# Designing a minibinder against the hydrolase RBBP9

Our target is the hydrolase RBBP9: MDMEEVKVVIVPGNGAGNVEAANWYGWLHYKLKENNVKSILRNMPDPITARESVWLPFMQDELGCDENTIIVGHSSGAEAAMRYTETHKVKGIVLVSACVTDLGDANERASGYYNRLWQWDSIRANTGFIAQYGSTDDPFIPWLEQKEVADQLNSNLFKFEDKGHFMNTAFPELLAFLKSVL

We start from this minibinder: MSFEEEIEKELKRLERKIEQIKAVVKNDGMLEDNKVGYILAILIKIENVLEEIEDIIEEEKKKQ

This is the structural model for those sequences.
């Protein structure tokens, strides 16, 4: 009998460069490892446009997303996590700075995440929990977009007013949450 | 939407992009190479807003 192993897959935002050195991704990755939690963090293909057609197969085939995976997605990675979860079962998703539209931006439009309706019911049915981190002062993602994600998913929303786009090098609140569900 | 309203909308988008650059620059919690990557991505989006403004101006000239 094979032992199931819970793992955390961190899906970064587009444009992050070397993801271990970007934002809180490396910090979280190594903190999880220090706590004996399997953690996956890799540089993404197509890192500027983050095309769905490239990121979703990569998440499945290279990052190993499966029903024992908690996906932590930031910005474009949150949209990738949501689209992946429309058609695949996962243990949980954590959405940071999520949005629902391309925000009028040609690069985001080209990604393919925003060109069709979101299957909110399917996302909710395919995950064990949905946590969401959002900040009203995010200069990239309007609050109303973040609120729409929360309303549609009935997420466990952690709302802030001073975290911007969550780009600092540490994220202790998220680590604490993940420990509480592992 | 009037010409003036379209231009105002694009100028507000431009203001938002400038604030995004400021937020990146002021973030002492980011590594410098990380900041450069984000700033370059935002500059590309500023070019797109400028192209939209040019299109609005060209359409208005066609009404002369």
């Amino acid at each position: 009998m094979d032992m199931e192993e819970v793992k955390v897959v961190i899906v970064p935002g587009n444009g992050a460069g070397n993801v271990e050195a970007a934002n809180w991704y490396g910090w979280l990755h190594y903190k999880l490892k220090e706590n004996n939690v399997k953690s996956i963090l890799r540089n993404m293909p197509d890192p500027i446009t983050a095309r769905e057609s490239v990121w979703l197969p990569f998440m499945q085939d290279e990052l190993g997303c499966d029903e024992n995976t908690i996906i932590v997605g930031h910005s474009s990675g949150a949209e990738a996590a949501m689209r992946y979860t429309e058609t695949h079962k996962v243990k949980g998703i954590v959405l940071v700075s999520a949005c629902v539209t391309d925000l009028g931006d040609a690069n985001e439009r080209a990604s393919g995440y925003y060109n069709r309706l979101w299957q909110w019911d399917s996302i909710r049915a395919n995950t064990g929990f949905i946590a969401q981190y959002g900040s009203t002062d995010d200069p990239f993602i309007p609050w109303l977009e973040q609120k729409e994600v929360a309303d549609q998913l009935n997420s466990n929303l952690f709302k802030f007013e001073d975290k911007g786009h969550f780009m600092n090098t540490a994220f202790p609140e998220l680590l604490a949450f993940l420990k509480s569900v592992l | 939407m009037s010409f003036e309203e379209e231009i105002e909308k694009e100028l507000k988008r431009l203001e938002r992009k400038i604030e995004q650059i400021k937020a990146v620059v002021k973030n002492d919690g980011m590594l410098e190479d990380n900041k450069v990557g984000y700033i370059l991505a935002i500059l590309i989006k500023i070019e797109n807003v400028l192209e939209e403004i040019e299109d609005i101006i060209e359409e208005e000239k066609k009404k002369q």

Every structure and every change in binding here comes from a model's prediction of the interface, and none is measured.

## 1. Positions 23 and 48

We begin with A23->F in helix 1 and N48->E in helix 2, and the mutant is expected to be a stronger binder. Alanine reaches only the target's P139, while the larger ring also covers G164, H165 and M167. E48, despite the target's acidic D105 nearby, hydrogen-bonds to the backbone of A106 and N107. Either mutation could be responsible, and both enter the parent sequence, our best design so far.

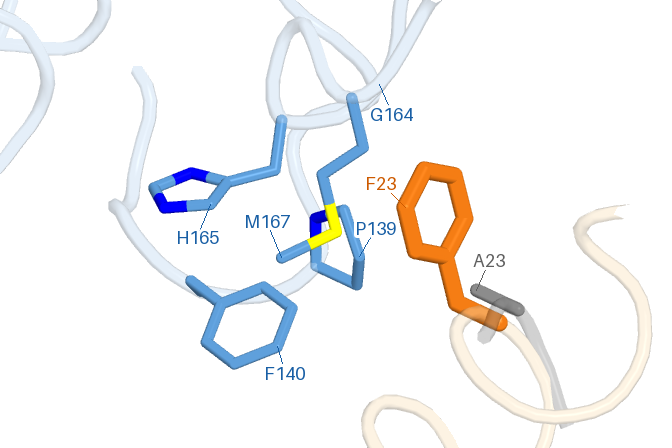
A23->F beside the target's P139, G164, H165 and M167, with the old side chain gray, the new one orange and target residues blue. Each close-up shows one of several predicted models, with close polar atoms joined by dashes; a bond that most other predictions lack is treated as absent in the text.

## 2. Position 45

K45->Y, in helix 2, is also predicted to strengthen binding. Lysine forms a salt bridge with the target's E108. Tyrosine instead hydrogen-bonds to N14, N107 and E108 and rests against D105, N107 and E108. A ring with a polar tip seems to suit this pocket, so we keep it.

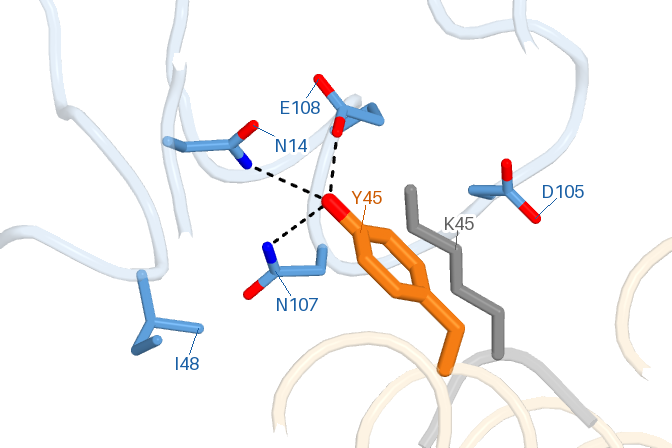
K45->Y with the target's N14, D105, N107 and E108.

## 3. Positions 23, 24 and 42

Now take F23->Q, V24->W and I42->H, which should give a much weaker binder. The model cannot place it reliably. In the parent sequence, F23 lies against the target's P139 and G164, while V24 and I42 meet F140 from opposite helices. Added polarity or bulk may spoil this nonpolar patch.

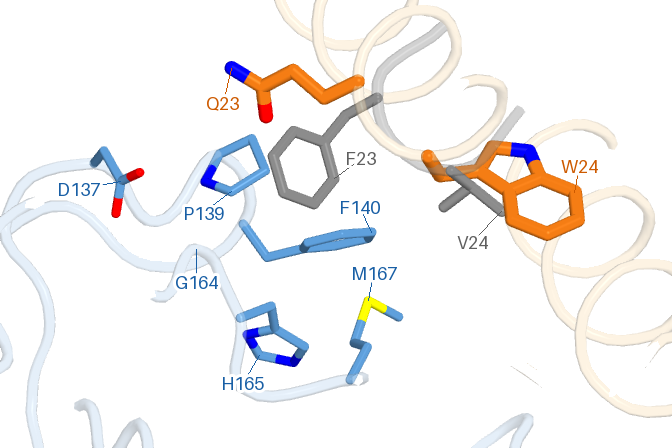
F23->Q and V24->W, overlaid on the parent's pose, near the target's P139, F140 and G164.

## 4. Position 20

With Q20->F in helix 1, we expect a far weaker binder, again without a dependable pose. Glutamine touches the target's P139 and F140 and hydrogen-bonds to the P139 backbone. Phenylalanine cannot make that bond and may be too bulky here.

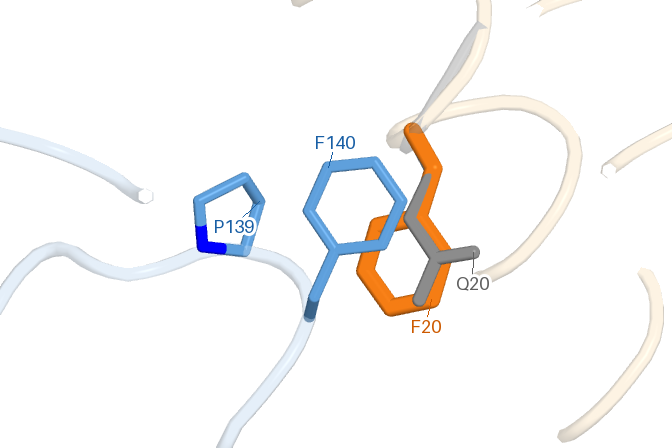
Q20->F, overlaid on the parent's pose, beside the target's P139 and F140.

## 5. Position 29

In the loop between the helices, G29->D yields what is expected to be a stronger binder. Glycine offers only a backbone hydrogen bond to the target's T169. Aspartate bonds to both the backbone and side chain of T169 and leans on N168, probably anchoring the loop. We carry it forward.

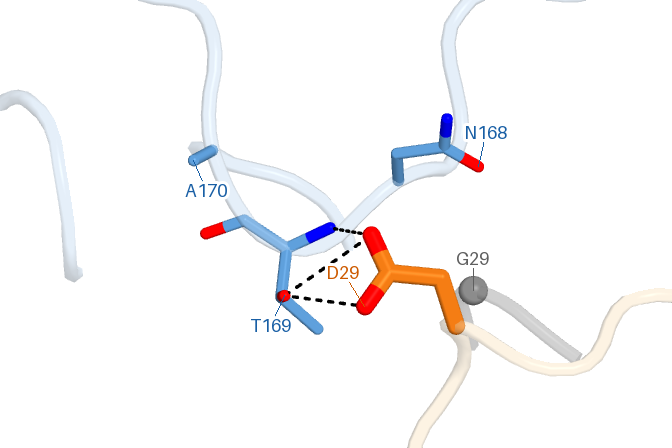
G29->D next to the target's N168 and T169.

## 6. Positions 23 and 45

Together, F23->M and Y45->F make the predicted binding much weaker. Methionine keeps the target's P139 but loses G164 and M167. Without its hydroxyl, residue 45 gives up the hydrogen bonds to N14, N107 and E108 and merely touches N107. Both losses look costly, but we cannot separate them.

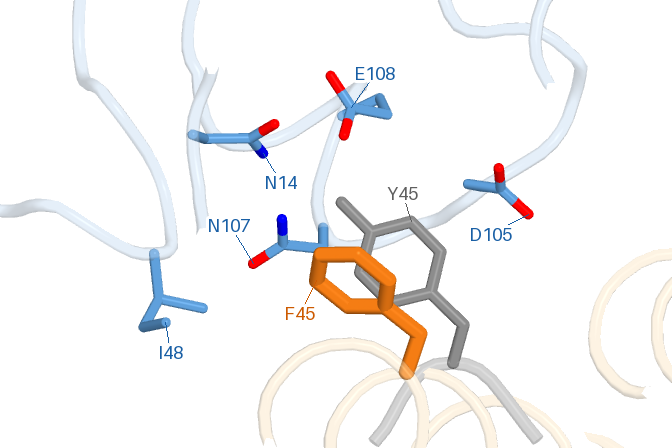
Y45->F with the target's N14, N107 and E108.

## 7. Position 38

Next is Y38->M in helix 2, expected to be a far weaker binder. Tyrosine sits among the target's G15, A16, N23 and M167 and hydrogen-bonds to N23. Methionine contacts F140 and M167, leaving the rest behind. This site appears to need the ring, its hydroxyl or both.

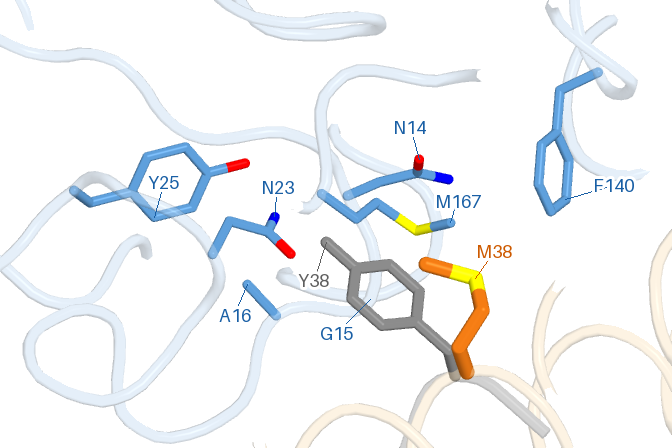
Y38->M among the target's G15, A16, N23, F140 and M167.

## 8. Positions 38 and 50

Pair Y38->Q with L50->I, also in helix 2, and the model predicts much weaker binding, with no trustworthy placement. L50 has no consistent target contact, so suspicion falls on losing tyrosine. Glutamine can hydrogen-bond, but presumably cannot fill the same space.

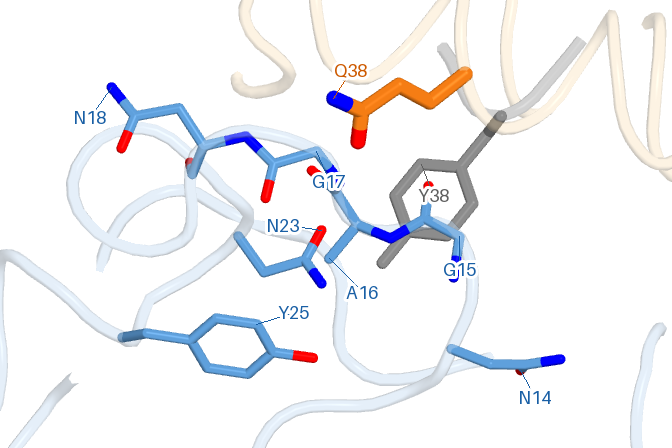
Y38->Q, overlaid on the parent's pose, near the target's G15, A16 and N23.

## 9. Positions 37 and 48

A stronger binder is expected from G37->D with E48->I, both in helix 2. Glycine only grazes the target's G15, whereas aspartate settles against G17. Isoleucine stays against N107 but loses the A106 contact and the backbone hydrogen bond. Meanwhile, our Y45 gains contact with the target's I48. Better coverage of the glycine-rich loop may explain the gain, and both mutations stay.

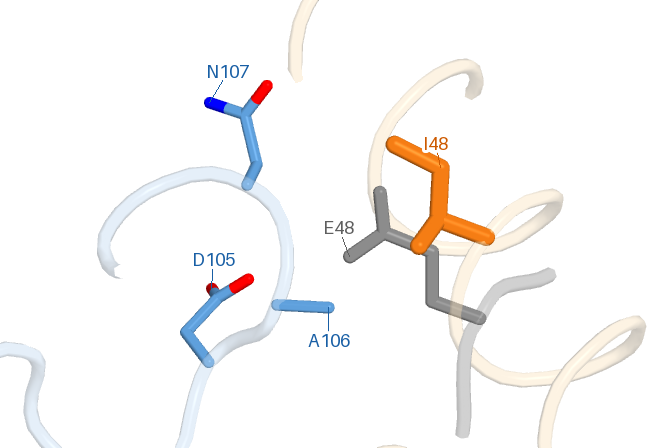
E48->I beside the target's D105, A106 and N107.

## 10. Positions 16, 29 and 52

The mutant carrying R16->E, D29->S and E52->Q is expected to be a much weaker binder, and its pose is uncertain. In the parent sequence, R16 in helix 1 brushes the target's L103, D29 holds T169, and E52 in helix 2 pairs with R109. Losing that salt bridge or loosening the loop could matter, as could the charge reversal.

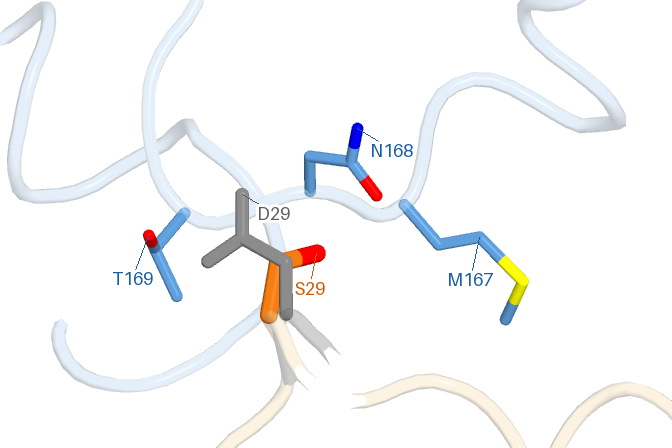
D29->S, overlaid on the parent's pose, next to the target's N168 and T169.

## 11. Position 45

What about restoring lysine, Y45->K? We expect a weaker binder. The salt bridge to the target's E108 returns, but the hydrogen bonds to N14 and the I48 backbone disappear, along with packing against I48 and N107. Tyrosine's several contacts again seem worth more than one charge pair.

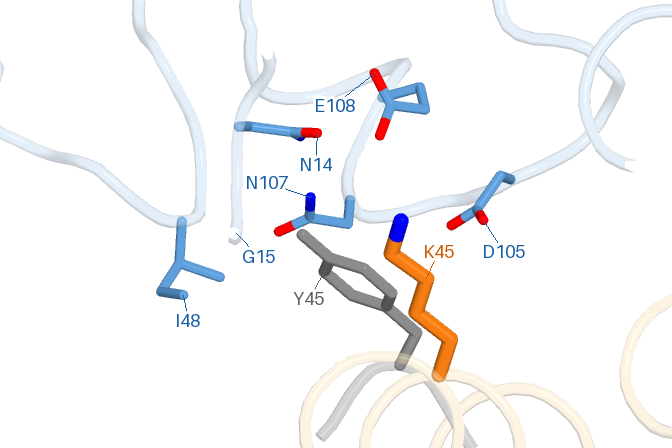
Y45->K with the target's N14, I48, N107 and E108.

## 12. Positions 23, 27 and 29

For F23->Q, N27->Y and D29->N, the prediction is far weaker binding and no settled pose. We remove the ring covering the target's P139, G164 and M167, and alter the loop residues that hydrogen-bond to N168 and T169. Any of these could be the cause.

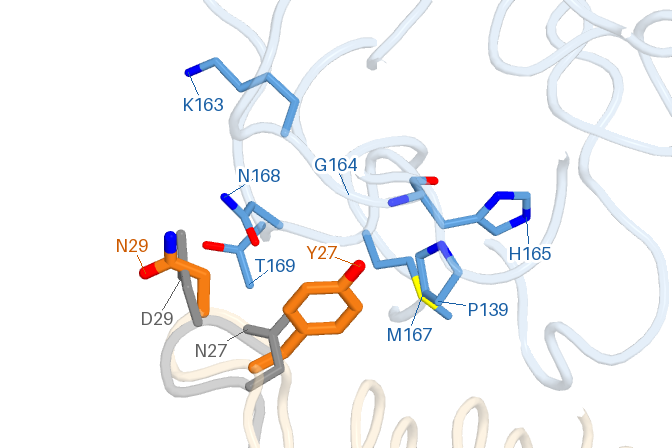
D29->N and N27->Y, overlaid on the parent's pose, near the target's M167, N168 and T169.

## 13. Positions 23 and 24

F23->L with V24->L should also be a much weaker binder. L24 presses on the target's F140 and M167, which valine hardly reaches. But L23 keeps only P139, and our D29 loses its hydrogen bonds to T169. Being hydrophobic may not be enough at position 23.

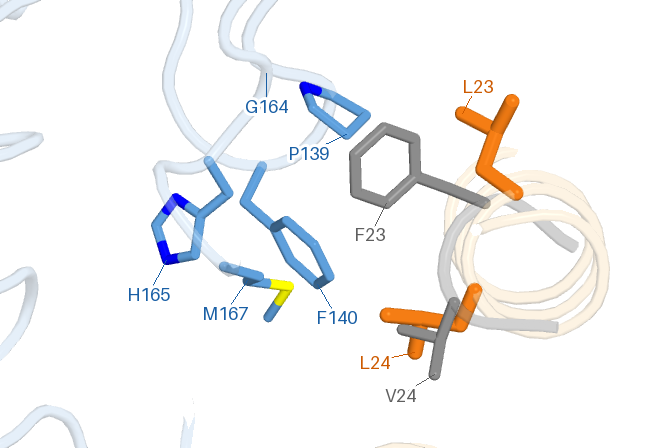
F23->L and V24->L beside the target's P139, F140, G164 and M167.

## 14. Positions 17, 41 and 48

Combining K17->L, A41->L and I48->E, we get a mutant expected to bind more strongly. Helix 1 gives up the salt bridge from K17 to the target's D105. In helix 2, alanine at 41 touches only G15, while leucine also reaches the target's N14 and I48. E48 regains A106 and its bond to the N107 backbone. The added contacts plausibly outweigh the lost salt bridge, and we adopt all three mutations.

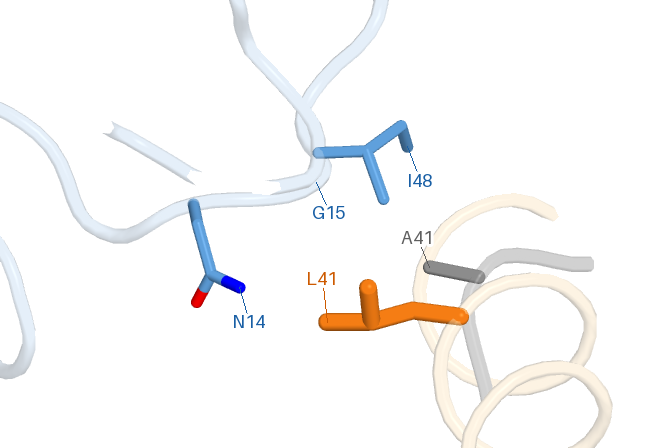
A41->L against the target's N14, G15 and I48.

## 15. Positions 13, 23 and 27

With R13->W, F23->E and N27->Q, expected binding becomes far weaker. In helix 1, residue 13 loses its hydrogen bond to the target's G104 backbone and scarcely meets L103. Glutamate at 23 finds no lasting contact, perhaps because charge suits that nonpolar patch poorly. Q27 trades the N168 hydrogen bond for contact with M167.

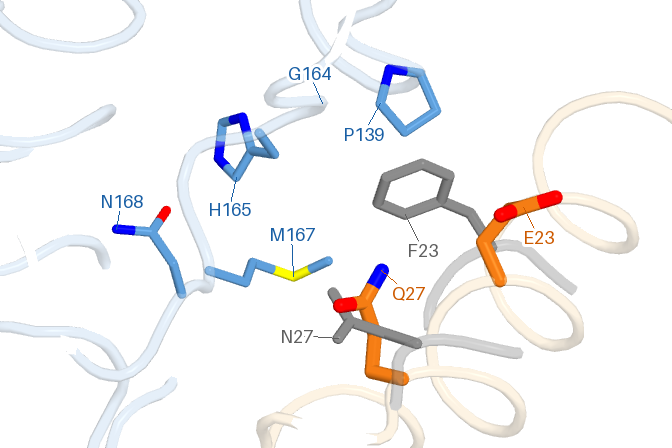
F23->E and N27->Q near the target's P139, G164, M167 and N168.

## 16. Positions 30 and 44

M30->F with I44->T is expected to be a much weaker binder, one the model cannot dock with confidence. M30, in the loop, lies on the target's M167, and I44, in helix 2, on the target's I48. A rigid ring may fit poorly, or threonine may be too small and polar.

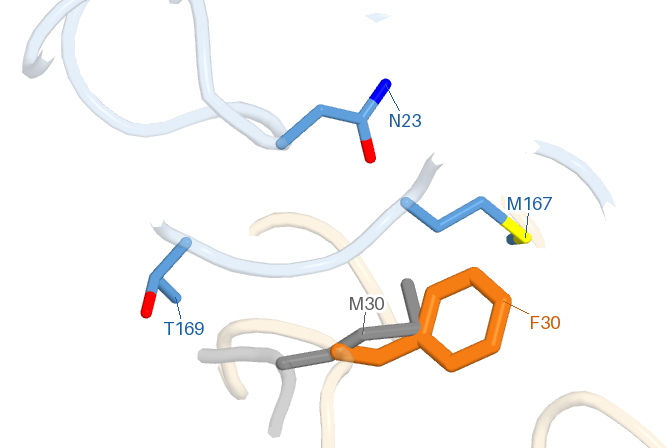
M30->F, overlaid on the parent's pose, near the target's N23, M167 and T169.

## What this target wants

Our best design is mutant 14, expected to be a far stronger binder than the start: MSFEEEIEKELKRLERLIEQIKFVVKNDDMLEDNKVDYILLILIYIEEVLEEIEDIIEEEKKKQ

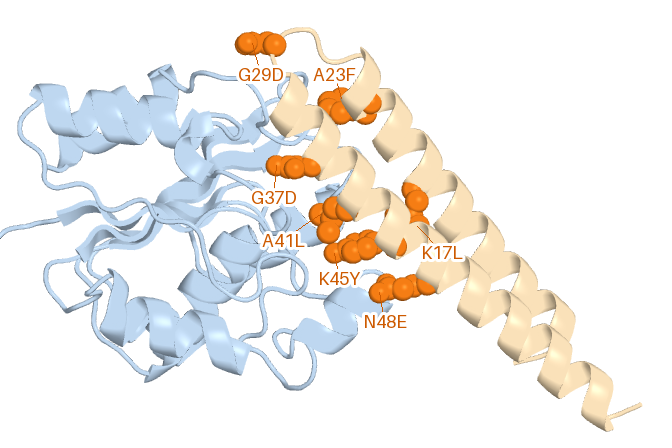
The final complex, with the target pale blue, the binder pale orange and side chains that differ from the start as orange spheres.

The single mutations tell us most. The predictions favor tyrosine at 45, hydrogen-bonding in the target's N14, N107 and E108 pocket, and tyrosine at 38, bonding to its N23. They also favor glutamine at 20 for the P139 backbone and aspartate at 29 for T169.

Combined mutations suggest, less firmly, phenylalanine at 23 over the target's P139, G164 and M167, with aspartate at 37 and leucine at 41 along its glycine-rich loop. The binder's V24, M30, I42 and I44 supply nonpolar packing, while R13 and N27 add hydrogen bonds. Position 48 appears to accept either glutamate or isoleucine.

Finally, the predictions argue against a ring at 20, a lysine at 45, or giving up the aromatic side chains at 23 and 38.